# Mutation trials on a minibinder for a CheY-like protein

The target is a CheY-like chemotaxis protein from Dyella. Its site is a mostly helical surface, where a hydrophobic patch is bordered by acidic side chains.

Target sequence: MSAESPNADIGDQQPPRPRVLVVEDQDDVRAILCAMLEELGFEVMSAINADVAHALLAAGGRFDLLLTDVNMPGSFDGAQLAFLAREIDPNMMIVVASGRIDEAAGRLPADLSILRKPFGLEELVAVVGNRRHRPDEQASDVVA

Starting minibinder, 88 residues: SEEEESEEEFERRFRAQLKFLRRIIRRLKRKAPHPMSREERRRAIRKFVRAFNSLMWDDDDEGLSPEERRRRKRRLFELVREVFSEAQ

The predicted pose of the binder on its target:
Amino acid sequence: MSAESPNADIGDQQPPRPRVLVVEDQDDVRAILCAMLEELGFEVMSAINADVAHALLAAGGRFDLLLTDVNMPGSFDGAQLAFLAREIDPNMMIVVASGRIDEAAGRLPADLSILRKPFGLEELVAVVGNRRHRPDEQASDVVA
Amino acid sequence: SEEEESEEEFERRFRAQLKFLRRIIRRLKRKAPHPMSREERRRAIRKFVRAFNSLMWDDDDEGLSPEERRRRKRRLFELVREVFSEAQ
């Protein structure tokens, strides 16, 4: 009997936790971002660069939200990752963090969200809160 | 006046987030494998401040002078130190 376990018994209508992929190359920044998103109710997975993030997506990993910095070292950067992620999963929300929004906007796919640095809790919540409204979909299955 | 409006805006946003920031620091402290020595705590505070500033500001932010950026970092450091020093 696993009524309180991960199973969704009838009486407890707890929505599935949205999953986020956080892409950030700096260990300490990545840890803070992960902790922030966990506190906001996300199930968090992280990648140290765009290459790792792309590999996770290409292997069938499913996320409700991709949060990536624009400028990262590696084979390609966060802007290129955004294009690839859009092609892999058109329904995934993509948030790009940038301190120079006008410069970044020319290098990004359309119809994504830009989290302007500096940002606070209100800005983060406003941007990621739209992802919490995935009604009626079982998009939250965790890929192990 | 106008310069201080930008600084005032930063302080207001930071203070409004203090409860959230305290929860983040507690979450990170619980992940530590051992109670921190005084020196380990000082290093953790510096790392946290550096990383959090990276989220708040790009190194190339056109809106701030280097001196203003250093002053904001000092203020953040003092607040974070206070939170790290709180009894749990």
């Amino acid at each position: 009997m696993s009524a309180e376990s991960p199973n969704a018994d009838i009486g407890d209508q707890q929505p599935p936790r949205p999953r986020v992929l956080v892409v950030e190359d700096q260990d300490d920044v990545r840890a803070i971002l992960c902790a922030m998103l966990e506190e906001l109710g996300f199930e968090v997975m992280s990648a140290i660069n765009a290459d790792v993030a792309h590999a996770l997506l290409a292997a069938g990993g499913r996320f409700d939200l991709l949060l990536t910095d624009v400028n990262m070292p590696g084979s390609f950067d966060g802007a290129q990752l955004a294009f690839l992620a859009r092609e892999i999963d058109p329904n995934m929300m993509i948030v790009v963090a940038s301190g120079r929004i006008d410069e970044a906007a020319g290098r990004l796919p359309a119809d994504l969200s830009i989290l302007r640095k500096p940002f606070g809790l209100e800005e983060l919540v406003a941007v990621v809160g739209n992802r919490r409204h995935r009604p009626d979909e079982q998009a939250s299955d965790v890929v192990a | 006046s106008e310069e201080e409006e930008s600084e005032e805006e930063f302080e207001r946003r930071f203070r409004a987030q203090l409860k959230f920031l305290r929860r983040i620091i507690r979450r990170l402290k619980r992940k530590a494998p051992h109670p921190m020595s005084r020196e380990e705590r000082r290093r953790a505070i510096r790392k946290f401040v550096r990383a959090f500033n990276s989220l708040m500001w790009d190194d190339d932010d056109e809106g701030l002078s280097p001196e203003e950026r250093r002053r904001r970092k000092r203020r953040l450091f003092e607040l974070v130190r206070e939170v790290f020093s709180e009894a749990q």

Two binder helices cover the site. On the first, Phe20, Ile24 and Leu28 lie against target Ala31, Ala35, Met36 and Leu121, while Arg23, Arg27 and Lys31 pair with target Glu38 and Glu39. The second helix runs past target Asp28, Val29, Ile32 and Phe119.

All structures and binding changes here are computed predictions, not measurements. Each trial mutates the template, meaning the best design so far, and is compared with it.

## Trial 1: Gln17Asn

If Gln17Asn is applied to the binder, binding is predicted to go up. This first-helix residue rests on target Leu121 both before and after losing a methylene group, while binder Phe48 loosens its contact with target Ile32. The contacts do not explain the gain. Asn17 enters the template.

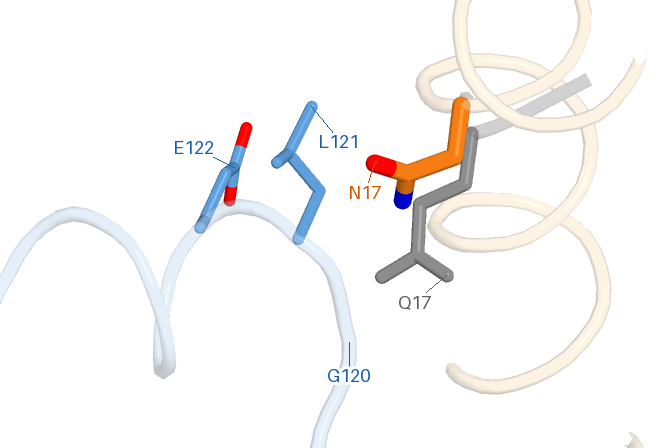
Gln17Asn beside target Gly120, Leu121 and Glu122, with the old side chain in gray, the new one in orange and target residues in blue. Each close-up shows one of several predicted models, with close polar atoms joined by dashes; the description keeps to bonds found in a majority of the models.

## Trial 2: Arg13Tyr, Asn17Tyr and Phe52Met

Taken together, Arg13Tyr, Asn17Tyr and Phe52Met appear to strongly disfavor modelled binding. In the template, Arg13 has no stable partner, Asn17 touches target Leu121 and Phe52 touches target Ile32. The variant cannot be placed reliably on the target. Two new rings on the first helix may be hard to accommodate, but no mutation is isolated.

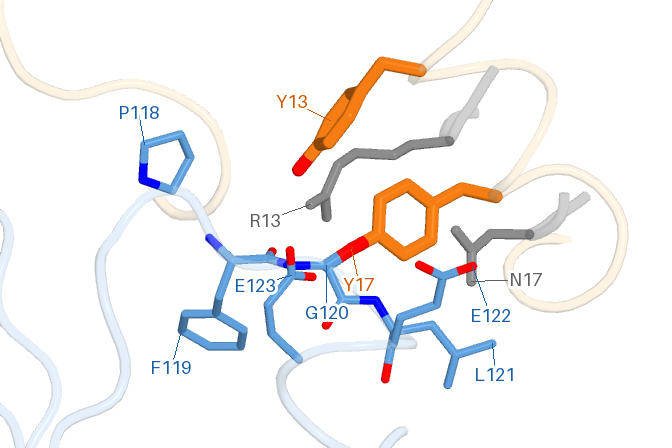
Asn17Tyr and Arg13Tyr with the target stretch from Pro118 to Glu123.

## Trial 3: Lys47Gln

When it comes to Lys47Gln, predicted binding gets worse. Lys47, on the second helix, lies against target Asp28, which glutamine only grazes. Removing a positive charge near that carboxylate may add to the cost of the lost packing.

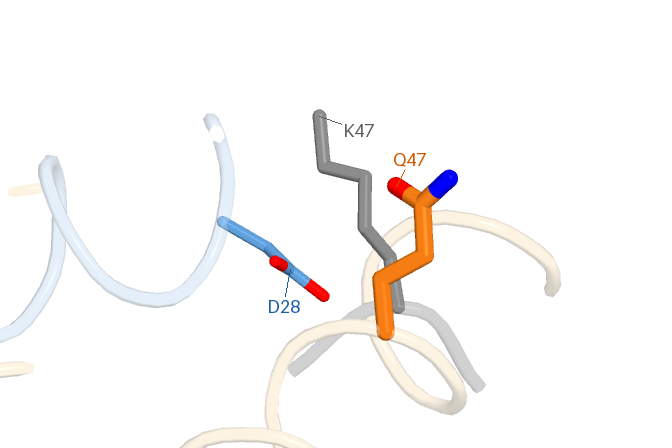
Lys47Gln next to target Asp28.

## Trial 4: Lys47Ser

In silico, Lys47Ser should lower affinity for the target. Serine forms a hydrogen bond to target Asp28, but in this template that apparently does not replace lysine's long, charged side chain.

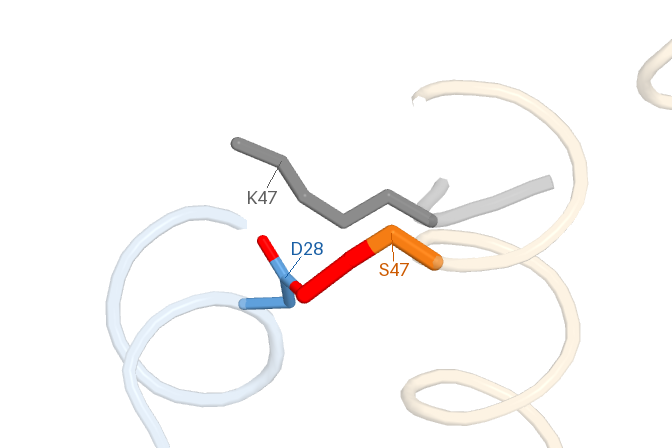
Lys47Ser next to target Asp28.

## Trial 5: Arg23Asp

If Arg23Asp is introduced, binding is expected to fall sharply. Arg23, on the first helix, lies along target Glu39 and forms a salt bridge with it. Aspartate keeps the contact but brings two negative charges together, so attraction probably turns into repulsion. Binder Phe48 regains target Ile32 without rescuing the design.

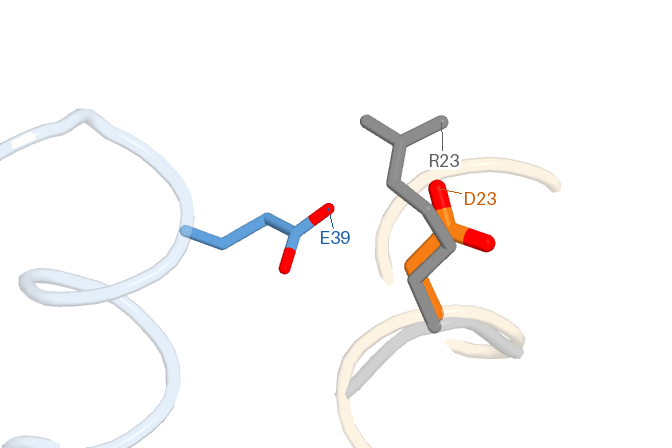
Arg23Asp opposite target Glu39.

## Trial 6: Arg23Trp

Taken on its own, Arg23Trp appears to heavily disfavor predicted binding. No dependable bound arrangement emerges, and a neutral indole cannot reproduce the salt bridge to target Glu39. With both an acid and an aromatic faring badly, the position seems to need positive charge.

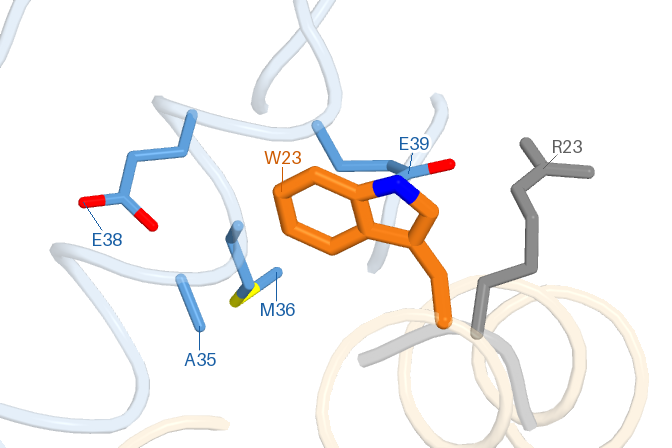
Arg23Trp, overlaid on the template's pose, with target Ala35, Met36, Glu38 and Glu39.

## Trial 7: Leu28Asp, Ala51Met and Leu55Phe

With Leu28Asp, Ala51Met and Leu55Phe, computed binding gets far worse. In the template, Leu28 covers target Ala31, Ile32 and Ala35, Ala51 sits against target Asp28 and Val29, and Leu55 nestles among target Val29, Ile32, Leu33 and Phe119. The variant's placement is uncertain. A charge on a nonpolar patch, or extra bulk at either second-helix position, could be responsible.

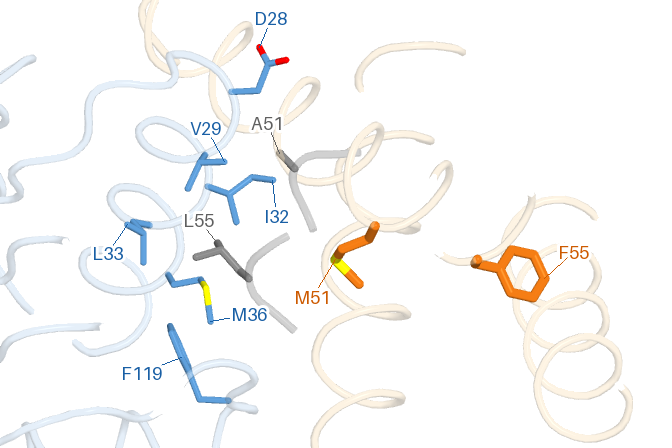
Leu55Phe and Ala51Met, overlaid on the template's pose, with target Asp28, Val29, Ile32, Leu33 and Phe119.

## Trial 8: Phe20Leu

In silico, Phe20Leu should reduce affinity. From the first helix, the ring spans target Met36, Glu39, Leu40 and Leu121, whereas leucine loses Met36 and Leu40. Binder Leu21 and Ile24 now reach target Leu121, but this does not seem to make up for the ring's breadth.

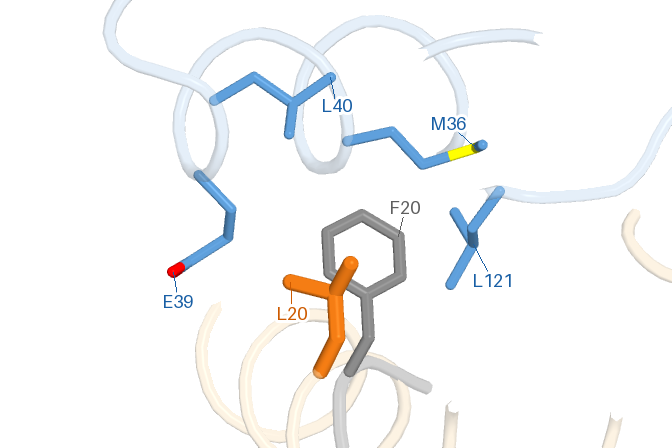
Phe20Leu among target Met36, Glu39, Leu40 and Leu121.

## Trial 9: Phe20Trp, Leu28Gln and Ser54Leu

If Phe20Trp, Leu28Gln and Ser54Leu are applied, predicted binding drops steeply. Trp20 keeps target Met36 and Leu121 but loses Glu39 and Leu40, and polar Gln28 only brushes target Ala35. Leu54 settles on target Val29, which serine hardly reaches. The binder also shifts, and its Ile24, Arg27 and Ala51 each give up contact. The loss may reflect this wider disturbance, and cannot be assigned to one mutation.

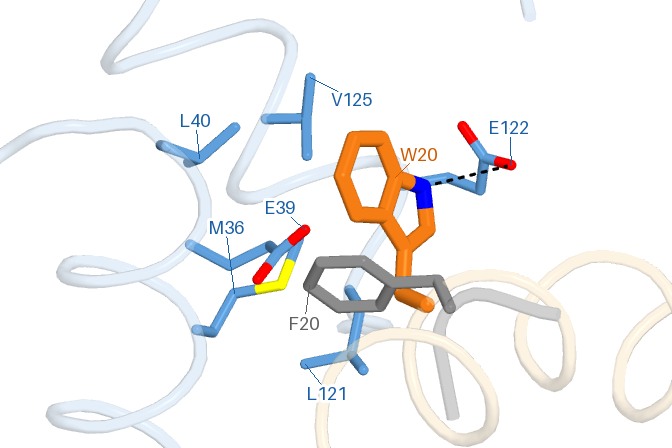
Phe20Trp with target Met36, Glu39, Leu40 and Leu121.

## Trial 10: Ile24Leu

By itself, Ile24Leu appears to strongly disfavor computed binding. Ile24, on the first helix, fits against target Ala35, Met36 and Glu39, and the leucine variant has no trustworthy placement. The two side chains are isomers, which suggests that shape matters here beyond hydrophobicity.

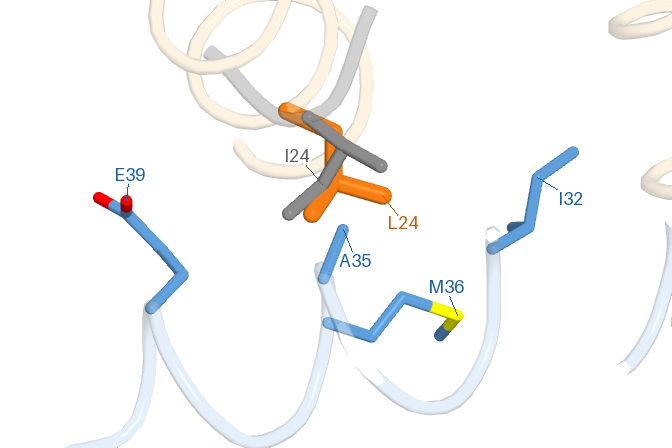
Ile24Leu facing target Ile32, Ala35, Met36 and Glu39.

## Trial 11: Asn17Pro, Ile24Val and Leu28Glu

As for Asn17Pro, Ile24Val and Leu28Glu, modelled binding gets much worse. The original residues touch target Leu121 and the helix face around target Ala35, while the new contacts cannot be read with confidence. Proline may distort the first helix, valine may leave a gap, and glutamate brings charge to a nonpolar surface. Their effects are not separable.

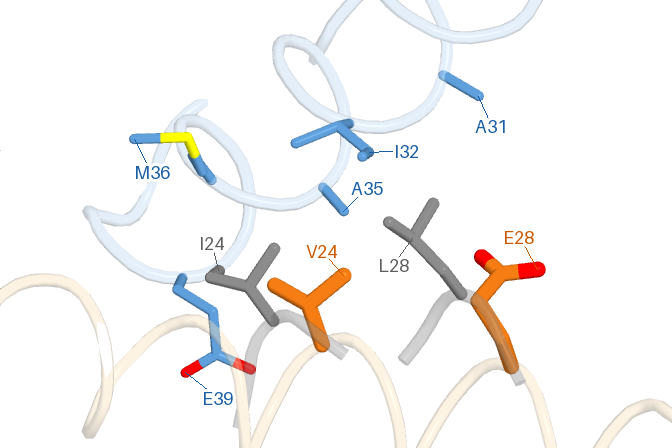
Ile24Val and Leu28Glu with target Ala31, Ile32, Ala35, Met36 and Glu39.

## Trial 12: Arg27Asp

In silico, Arg27Asp should greatly lower affinity. Arg27 reaches from the first helix across target Ala35 and forms salt bridges with target Glu38 and Glu39. The variant finds no convincing fit, plausibly because those glutamates repel aspartate.

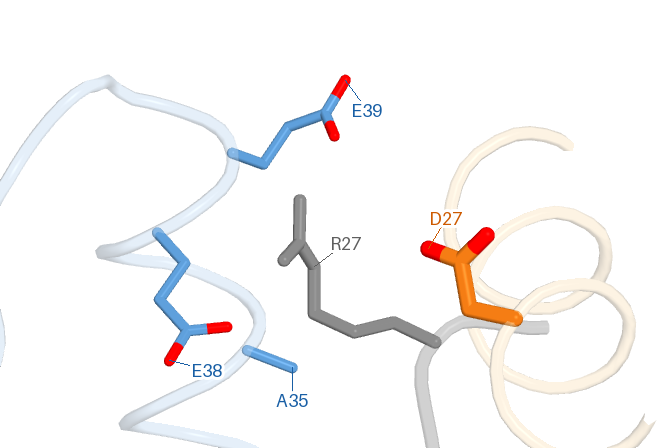
Arg27Asp near target Ala35, Glu38 and Glu39.

## Trial 13: Leu55Gln

If Leu55Gln is made, binding is predicted to go far down. Glutamine keeps target Val29 and adds a hydrogen bond to target Lys117. However, it gives up leucine's packing with target Ile32, Leu33 and Phe119, and the backbone hydrogen bond to Phe119. Binder Leu28 also loses target Ile32 as nearby contacts rearrange. This hydrophobic pocket seems poorly suited to an amide.

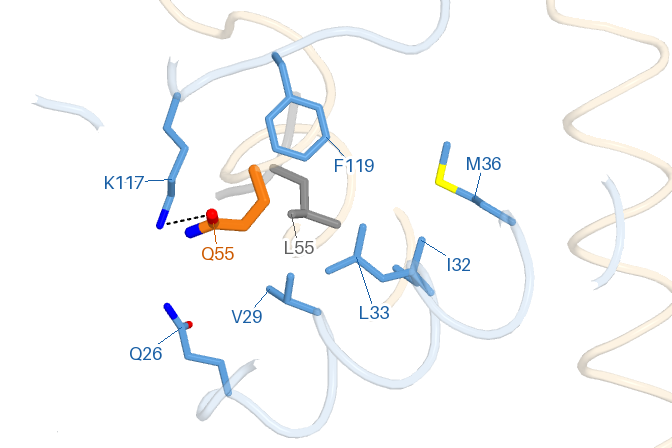
Leu55Gln with target Val29, Ile32, Leu33, Lys117 and Phe119.

## Trial 14: Leu28Ile, Ala51Gly and Met56Leu

As a group, Leu28Ile, Ala51Gly and Met56Leu appear to disfavor predicted binding. Ile28 retains only target Ala35, Gly51 scarcely meets target Asp28 and Val29, and Leu56 loses methionine's close contact with target Gly120. Binder Arg50 gains a salt bridge to target Asp28, but the thinner packing probably outweighs it.

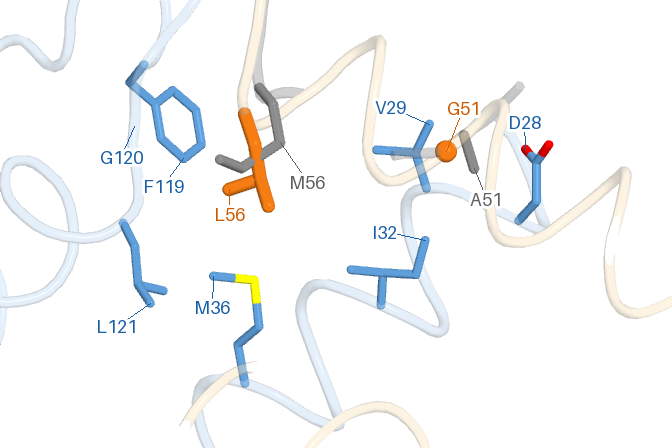
Met56Leu and Ala51Gly with target Asp28, Val29, Ile32, Phe119, Gly120 and Leu121.

## Trial 15: Lys47Gln, Phe48His and Ala51Gly

When it comes to Lys47Gln, Phe48His and Ala51Gly, predicted binding gets better. Gln47 lies against target Asp28 and hydrogen-bonds to it, while His48, like the phenylalanine before it, only skims target Ile32. Gly51 gives up alanine's packing and binder Met56 leaves target Gly120, but binder Arg50 again pairs with target Asp28.

That salt bridge appears in both Gly51 variants, so glycine may help it form. Still, Lys47Gln loses alone, Ala51Gly also belongs to a losing set, and Phe48His is not isolated. The gain belongs to the combination, and all three enter the template.

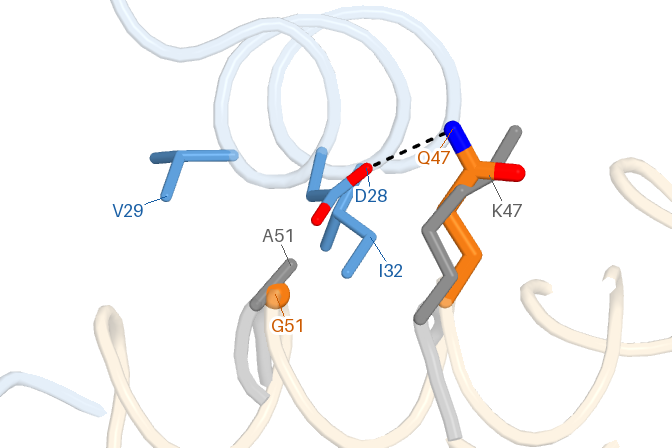
Ala51Gly and Lys47Gln beside target Asp28, Val29 and Ile32.

## Trial 16: Phe20Tyr

In silico, Phe20Tyr should leave affinity about the same. Tyrosine keeps target Glu39, Leu40 and Leu121 and hydrogen-bonds to the Leu40 backbone. It loses target Met36, and binder Arg23 no longer packs against target Glu39, so gains and losses may cancel. The template keeps Phe20.

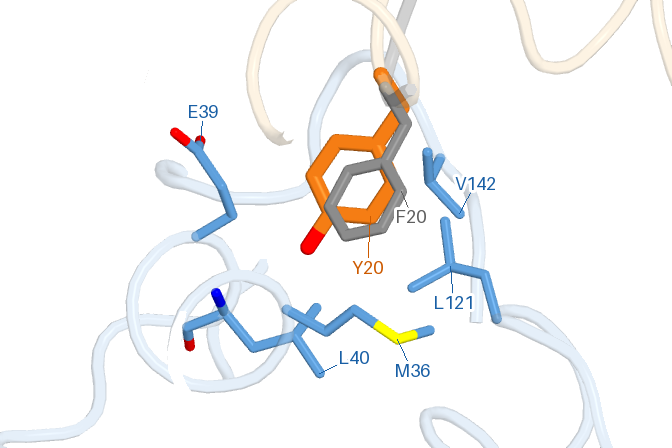
Phe20Tyr, with the template overlaid on the new pose, near target Met36, Glu39, Leu40 and Leu121.

## Trial 17: Phe52Met

If Phe52Met is applied, binding is expected to rise. Methionine rests on target Ile32 as the ring does, and Asp59, in a binder loop, gains a salt bridge to target Arg116. A flexible side chain may let the second helix seat better. This hints that the tyrosines drive the loss in trial 2, although the templates differ. Met52 is kept.

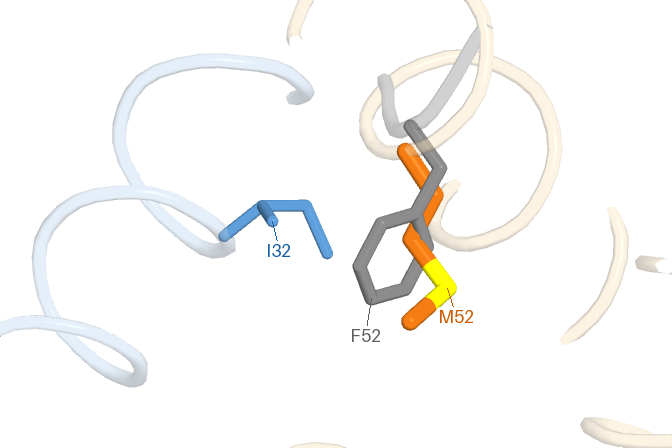
Phe52Met against target Ile32.

## The final design

The best design is the trial 17 variant, carrying Gln17Asn, Lys47Gln, Phe48His, Ala51Gly and Phe52Met. It is predicted to bind far better than the start, with a confidently modelled interface.

Final sequence: SEEEESEEEFERRFRANLKFLRRIIRRLKRKAPHPMSREERRRAIRQHVRGMNSLMWDDDDEGLSPEERRRRKRRLFELVREVFSEAQ

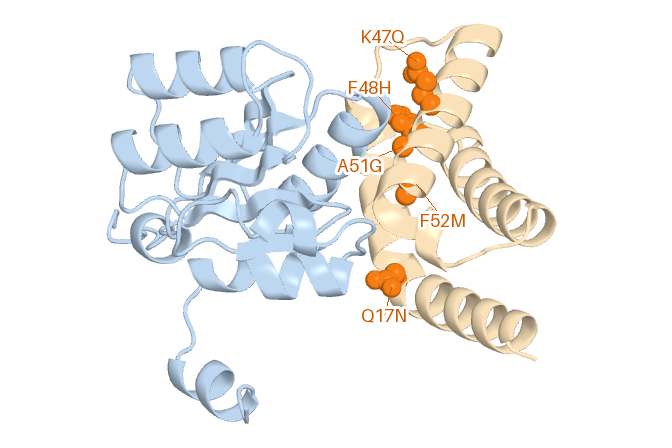
The final complex, with the target in pale blue, the binder in pale orange and side chains that differ from the start as orange spheres.

## What this target wants

The predictions favor a closely fitted hydrophobic center. That means phenylalanine or tyrosine at binder position 20 by target Leu121, isoleucine at 24 on target Ala35 and Met36, methionine at 52 on target Ile32, and leucine at 55 in the pocket beside target Phe119. Leucine also seems suitable at 28, though its replacements are only tested in combinations.

Around that center, they favor complementary charge: binder Arg23 and Arg27 with target Glu39, Lys31 with target Glu38, Arg50 with target Asp28, and Asp59 and Asp61 with target Arg116. Binder Asn17 is preferred to glutamine, and Gln47, His48 and Gly51 are favored as a set.

The predictions argue against acids at binder positions 23 and 27, tryptophan at 23, glutamine at 55 and leucine at 20. Even a conservative swap can be costly, as Ile24Leu shows.